The target was a DUF3224 domain-containing protein from Pseudomonadota.

Target sequence: MSDHHAHGTFDVSITPAGAPDEGEGSVLGSMALAKVFHGEWEGTSKGTMLTASSSGTTGSAAYVAVERFTGTLGGRIGSFALVHRGVMSSAGRELTIGIVPDSGTGQLQGIAGRLSIDIAKDGTHHYDLDYSLP

Starting minibinder sequence: DEEEKKLREKLYKILDKIEKKVKKELLKKYGDNFKANQALLEFLFALKNAFKALAKATKNPKKKRVFKQVADKLYYDLIMVLVALDDDESEQN

The two are predicted to dock like this:
Amino acid sequence: MSDHHAHGTFDVSITPAGAPDEGEGSVLGSMALAKVFHGEWEGTSKGTMLTASSSGTTGSAAYVAVERFTGTLGGRIGSFALVHRGVMSSAGRELTIGIVPDSGTGQLQGIAGRLSIDIAKDGTHHYDLDYSLP
Amino acid sequence: DEEEKKLREKLYKILDKIEKKVKKELLKKYGDNFKANQALLEFLFALKNAFKALAKATKNPKKKRVFKQVADKLYYDLIMVLVALDDDESEQN
Repeated sequence: MSDHHAHGTFDVSITPAGAPDEGEGSVLGSMALAKVFHGEWEGTSKGTMLTASSSGTTGSAAYVAVERFTGTLGGRIGSFALVHRGVMSSAGRELTIGIVPDSGTGQLQGIAGRLSIDIAKDGTHHYDLDYSLP
Repeated sequence: DEEEKKLREKLYKILDKIEKKVKKELLKKYGDNFKANQALLEFLFALKNAFKALAKATKNPKKKRVFKQVADKLYYDLIMVLVALDDDESEQN
């Protein structure tokens, strides 16, 4: 059971890793991802994002991403990795983001948890990280 | 090529400004980030296809490459709206 919670904002920067791969019915993409976290979770992350989208249906896409965070969470210094899975369609968005097992280092060794992202009315990215430590 | 790079960077800069203004106006109109993003997706999809068509119609190989690159950029902008990883700085006044 998660007994820690962190809330704050983050900035995200995405850099394409090449031209999109256009195939029959779908387009694949690859991007470098970087984030800066503010609030109870302070530091940066770097990672890779892979995407797929429908060529013919606007709004239908999926992505996966992995990233490594380095910095301070709740006063504890360390690092850990996150894994993303998102599927988007006209029906809505399904997004799951979790801490990669056994990826915690330093004072964050043993960290486990899940991340929720919410976009405020003004477009600001907010995070809610529910996590546990041994 | 320096000429190619200058055209590409100018187009990227203009498009970034337009995308920011369009997003801002859509938010004002709808007052709902979800609805504004739906409209923005339609705008970006149409603009991406326009540059693909422009690239197809363009005979100058340097300009053709730039227009293809612009279409690629717009594709990635469209994907960012879809996955809700917008550039937060584009929303500031």

All structures and outcomes here were predicted by a structural model and, though plausible, were never measured.

The first candidate combined Met80→Lys, in the binder's third helix, with Glu91→His, in the loop after it. Met80 had rested against the target's Ile14, while Glu91 had no steady partner. The pair was favored by the calculation and became the incumbent, the design on which further substitutions were made. Lys80 hydrogen-bonded to the backbone of target Ile14 and lay against target Met31. In the binder loop, His91 and Asp88 made backbone hydrogen bonds to target Arg93, and Ser90 bonded to target Asp118. Lysine's long stem and polar tip may have suited its site, but either substitution could have brought the gain.

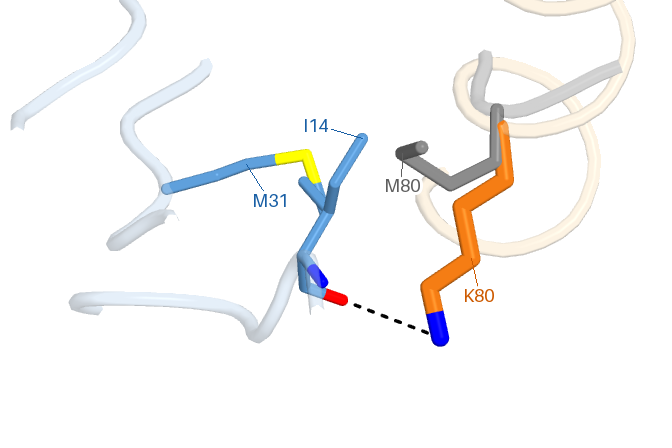
Met80→Lys beside target Ile14 and Met31, with the old side chain gray, the new one orange and target residues blue. Only one of the repeated predictions is pictured each time, with dashes for its possible hydrogen bonds; the description keeps to bonds found in a majority of the models.

Lys80→Leu then replaced the lysine that reached target Ile14 and Met31. The score was about level, and the incumbent stayed. Leucine touched both residues but could not make the hydrogen bond, so nonpolar packing apparently served about as well.

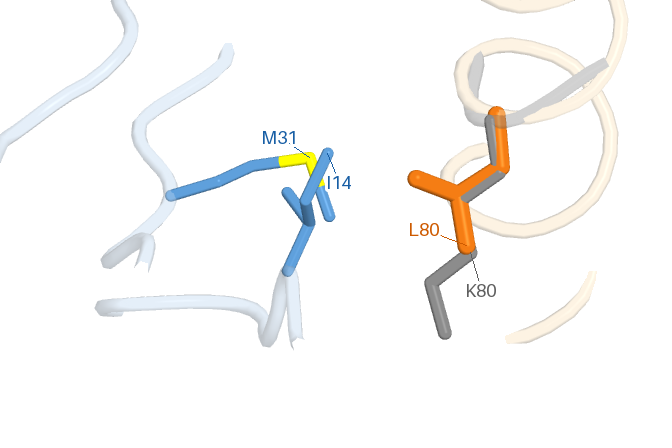
Lys80→Leu beside target Ile14 and Met31.

The next candidate paired Leu27→Gln in the first helix with Asp86→Tyr in the third. Leu27 had grazed target Lys121; Asp86 had hydrogen-bonded to target Tyr63 and touched target Met88. This candidate was inferior by the score. Gln27 had no lasting contact, whereas Tyr86 bonded to the target backbone at Ala61, Ala62 and Met88, and binder Val83 lost its contact with target Tyr63. The large ring may have crowded its neighbors, or losing leucine may have unsettled the binder's fold.

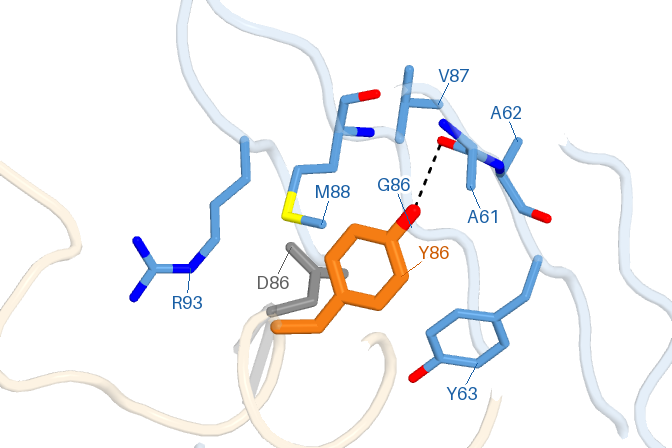
Asp86→Tyr among target Ala61, Ala62, Tyr63, Met88 and Arg93.

Ile79→Glu came with Asp88→His. Ile79, in the third helix, had leaned on target Thr51, while Asp88 had met target Arg93 and Ile119, near the like charge of target Asp118. The calculation disfavored the pair. Glu79 added a hydrogen bond to target Ser53 and His88 one to the backbone of target Ile119, but binder residues 85, 86 and 90 each lost one. Placing a charge where isoleucine had packed, or disturbing the loop, probably outweighed any relief of repulsion.

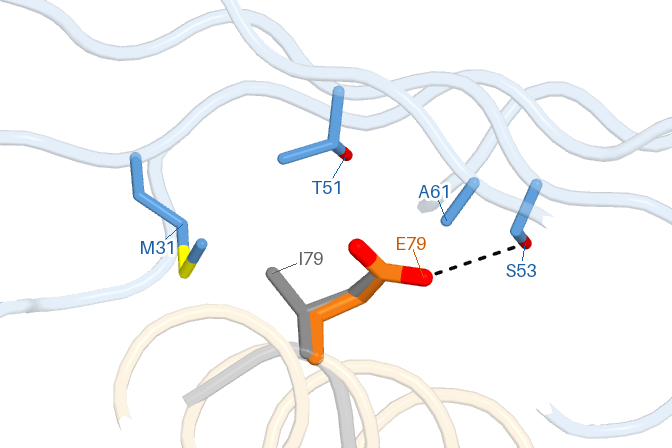
Ile79→Glu near target Met31, Thr51, Ser53 and Ala61.

In the second helix, Glu42→Ser shortened a side chain that lay against target Thr58. The calculation showed no real preference, and glutamate was retained. Serine only brushed Thr58, suggesting that this contact contributed little.

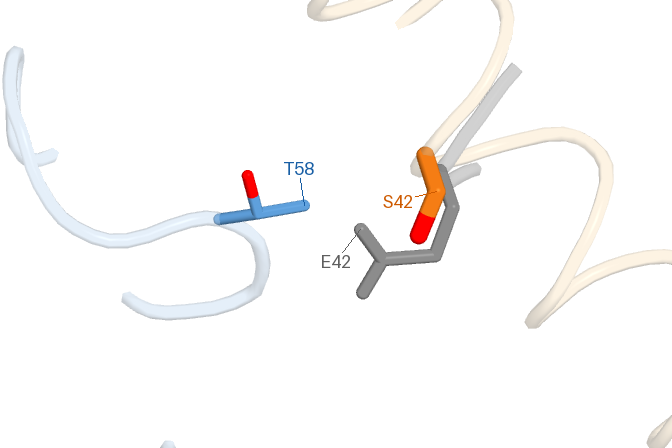
Glu42→Ser beside target Thr58.

Asp16→Tyr and Lys24→Glu altered two first-helix residues without steady target contacts. By the score, little changed, and neither was kept. The new side chains also found no partner, which probably explained the indifference.

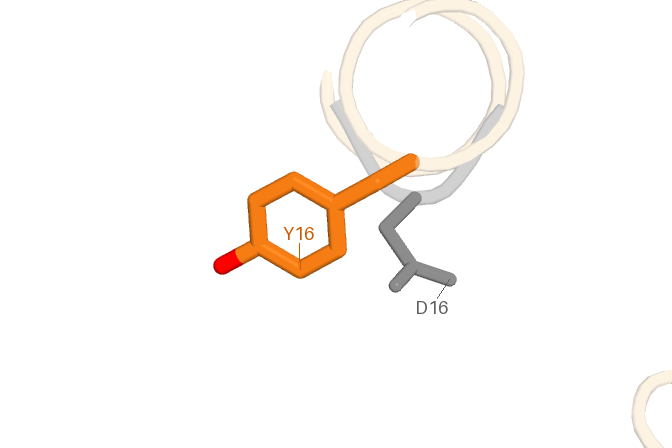
Asp16→Tyr, with no target residue close enough to be drawn.

Asp86→Met, made alone, replaced the aspartate next to target Tyr63 and Met88. It was far superior by the score and entered the incumbent. Methionine nestled among the target's Ala61, Ala62, Tyr63, Gly86, Val87 and Met88, while binder Asp87 took over the hydrogen bond to Tyr63. This largely nonpolar patch of strands likely preferred a flexible hydrophobic chain to a carboxylate, which is costly to strip of water. Tyrosine had reached the same patch, but its rigid ring may have fitted less easily.

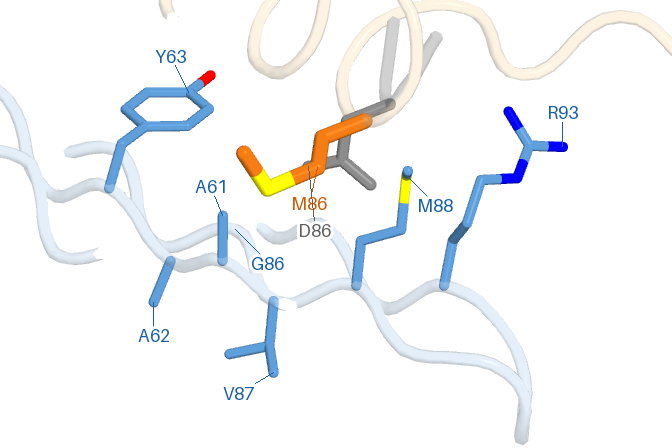
Asp86→Met among target Ala61, Ala62, Tyr63, Gly86, Val87 and Met88.

Phe45→Arg, in the second helix, was tried with Ile79→Met. Phe45 had skimmed target Ser55 and Thr58, and Ile79 had contacted target Met31 and Thr51. The result was a near tie, leaving the incumbent in place. Arg45 hydrogen-bonded to Thr58, and Met79 still covered Thr51. Another hydrophobic residue thus seemed tolerable at 79, although opposing effects could have canceled.

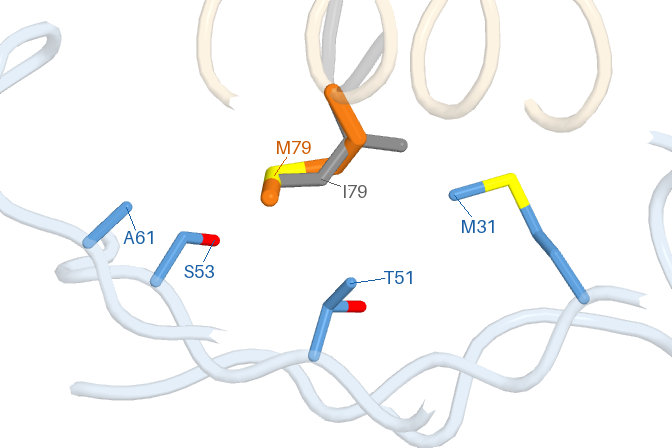
Ile79→Met near target Met31, Thr51, Ser53 and Ala61.

Tyr76→Arg and Leu82→Ile both lay in the third helix. Tyr76 had spread across target Pro16, Pro20, Gly29 and Met31, bonding to the backbone of Gly18 and Ser30; Leu82 had touched target Gly59, Ala61 and Met88. The candidate was disfavored by the calculation. Arg76 retained only Pro16 and Met31, and Ile82 no longer reached Gly59. A charge may have been unwelcome on that nonpolar surface, though isoleucine, branched near the backbone and less suited to helices, could also have been responsible.

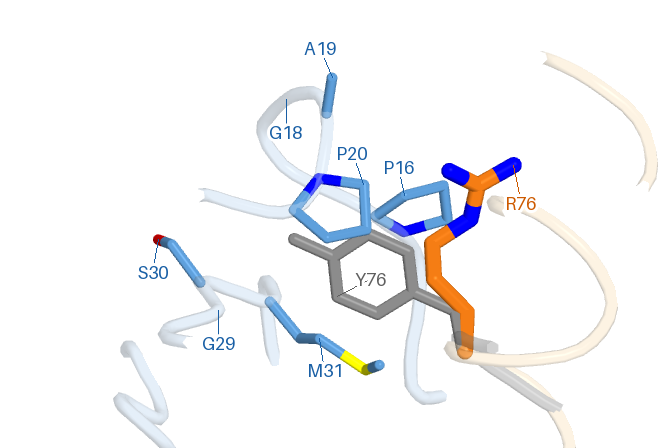
Tyr76→Arg near target Pro16, Gly18, Pro20, Gly29, Ser30 and Met31.

Another candidate joined Leu41→Ala in the second helix to Tyr75→His in the third. Leu41 had pressed on target Thr58, while Tyr75 had sat on target Pro20 and Val27 and hydrogen-bonded to target Ser53. The calculation favored it, and both substitutions were carried forward. His75 kept Pro20 and Val27 without the bond, and Ala41 scarcely reached Thr58. However, binder Glu42 now bonded to Thr58, and binder Phe45 settled against target Ser55. Smaller side chains may have let the helices seat differently, but their separate effects were not tested.

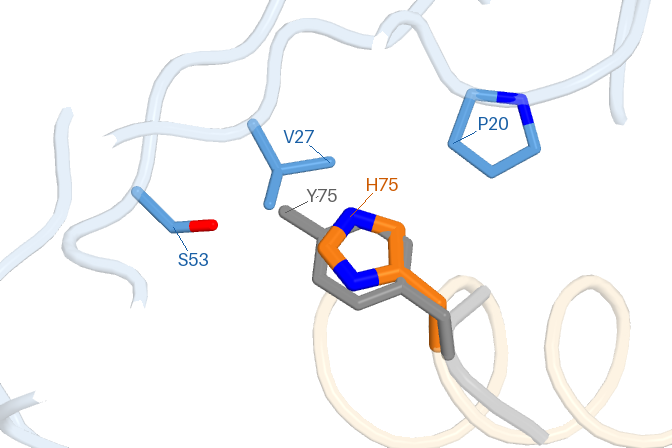
Tyr75→His beside target Pro20, Val27 and Ser53.

Gly31→Trp changed a binder loop residue just within reach of target Lys121, and Tyr76→Trp changed the ring lying across target Pro16 and Pro20. Together they scored about the same as the incumbent and were set aside. Trp31 leaned on Lys121, while Trp76 preserved the packing and added target Ala19 but lost the bonds to the backbone. Extra surface may have offset that loss, or the bonds mattered little.

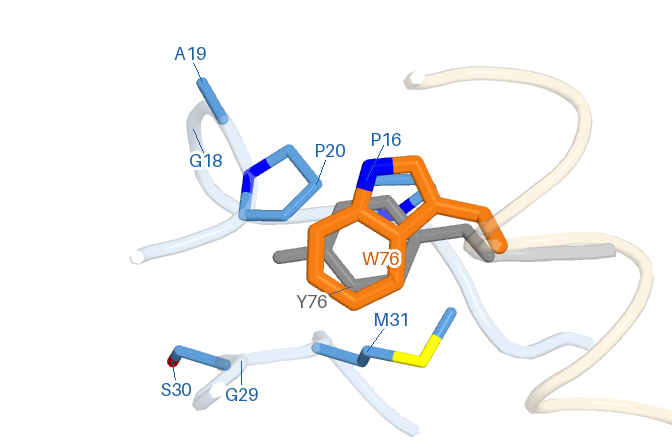
Tyr76→Trp near target Pro16, Ala19, Pro20, Gly29 and Met31.

Lys52→Asn in the second helix accompanied Glu89→Tyr in the terminal loop. Lys52 had formed a salt bridge with target Glu22; Glu89 had formed one with target Arg114 and also met target Leu95, Ser116 and Ile117. The pair was neither favored nor disfavored, and was not adopted. Both bridges disappeared, but Tyr89 kept the Ser116 contact and the backbone-to-backbone bond with Ile117. The bridges probably added little, as is common where water competes for charges.

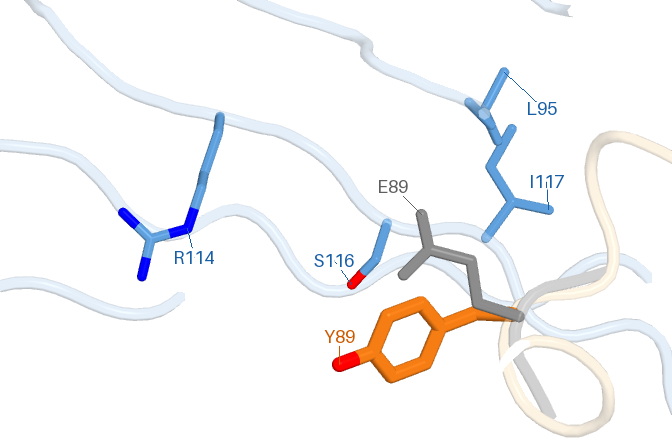
Glu89→Tyr near target Leu95, Arg114, Ser116 and Ile117.

Lys52→His changed only the partner of target Glu22. The score barely moved, so lysine stayed. Histidine touched and hydrogen-bonded to Glu22, while binder Lys48 supplied a salt bridge, suggesting that this glutamate could be accommodated in several ways.

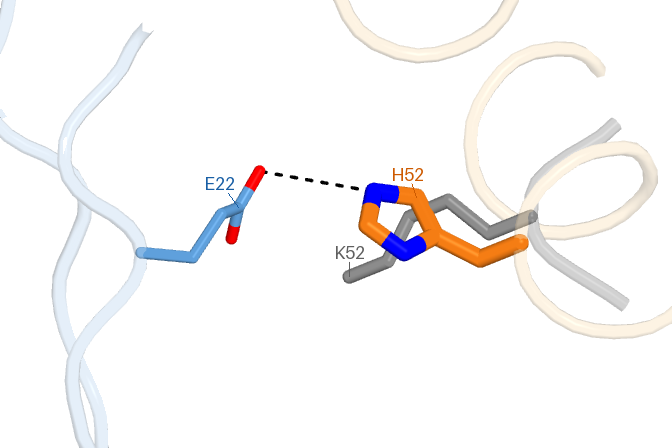
Lys52→His beside target Glu22.

Ser90→His enlarged a loop residue that had touched and hydrogen-bonded to target Asp118. The calculation rated the two designs alike, and the incumbent held. His90 lay against Asp118 and bonded through its backbone, so the serine hydroxyl appeared dispensable.

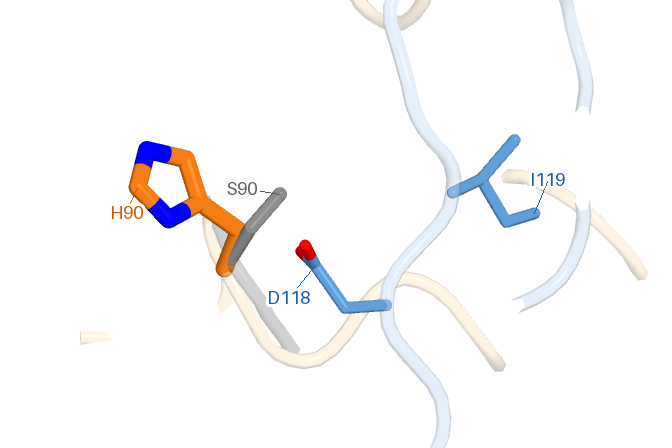
Ser90→His beside target Asp118 and Ile119.

Lys52→Arg was combined with Asp87→Glu, at the end of the third helix. Lys52 had paired with target Glu22, and Asp87 had bonded to target Tyr63 and touched target Ile117. This candidate drew roughly even by the score and was not kept. Arg52 preserved the bridge. Glu87 traded Tyr63 for target His125 and Leu95, while binder Asp88 and Glu89 lost bonds to the target backbone. The gains and losses may have balanced.

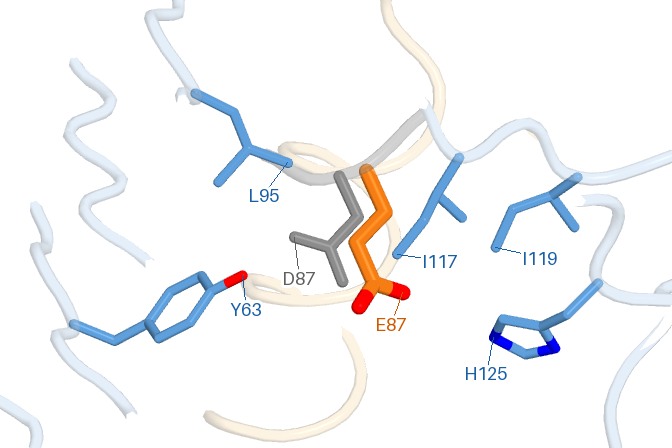
Asp87→Glu among target Tyr63, Leu95, Ile117, Ile119 and His125.

Glu42→Leu and Tyr76→Asn replaced, respectively, a hydrogen-bond partner of target Thr58 and the ring spanning target Pro16, Pro20, Gly29 and Met31. The score was essentially unchanged, and the incumbent remained. Leu42 still touched Thr58, and Asn76 held only Pro16 and Met31. The contacts did not explain why so much could be shed. Since arginine had kept the same two partners, that earlier setback more likely reflected its charge or bulk, or the accompanying Leu82→Ile.

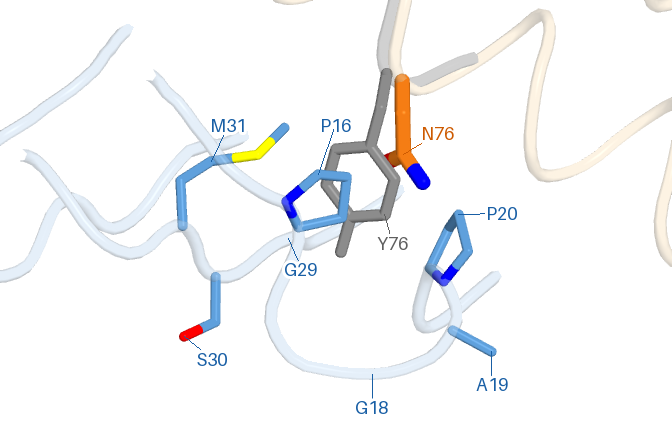
Tyr76→Asn near target Pro16, Gly18, Pro20, Gly29, Ser30 and Met31.

The best design of the series carried Leu41→Ala, Tyr75→His, Met80→Lys, Asp86→Met and Glu91→His. It was far superior to the start by the score, and its interface was predicted with confidence.

Final sequence: DEEEKKLREKLYKILDKIEKKVKKELLKKYGDNFKANQALAEFLFALKNAFKALAKATKNPKKKRVFKQVADKLHYDLIKVLVALMDDESHQN

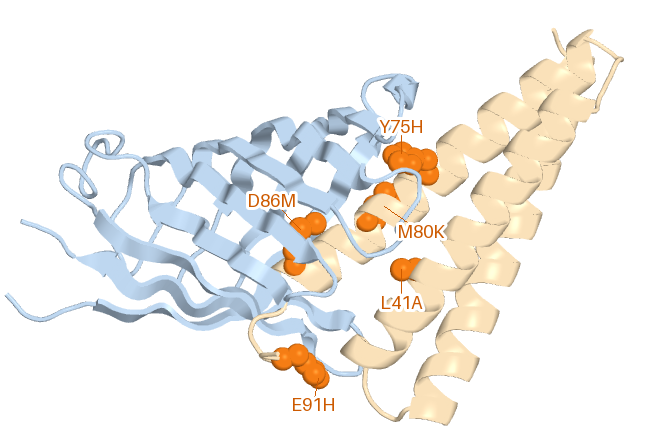
The final complex, with the target pale blue, the binder pale orange and side chains that differ from the start as orange spheres.

The predictions favored a binder whose third helix and following loop carried most of the interface. The clearest preference was for flexible, hydrophobic methionine at binder position 86, against the target patch around Tyr63 and Met88. Nonpolar binder residues at 79, 82, 83 and 85 continued that face. Position 80 accepted lysine or leucine beside target Ile14 and Met31, and histidine at 75 was favored together with alanine at 41. Tyrosine at 76 made broad contact, although candidates bearing tryptophan or asparagine there scored similarly.

The binder loop from 88 to 91 made backbone hydrogen bonds with target Arg93, Ile117 and Ile119, and tolerated other side chains at 89 and 90, as the second helix did at 42 and 52. The predictions argued against aspartate at binder position 86 and, less certainly because they came in pairs, against Tyr86 with Gln27, Glu79 with His88, and Arg76 with Ile82. Overall, they favored a well-fitting nonpolar side chain on the target's nonpolar patch more clearly than added hydrogen bonds or salt bridges.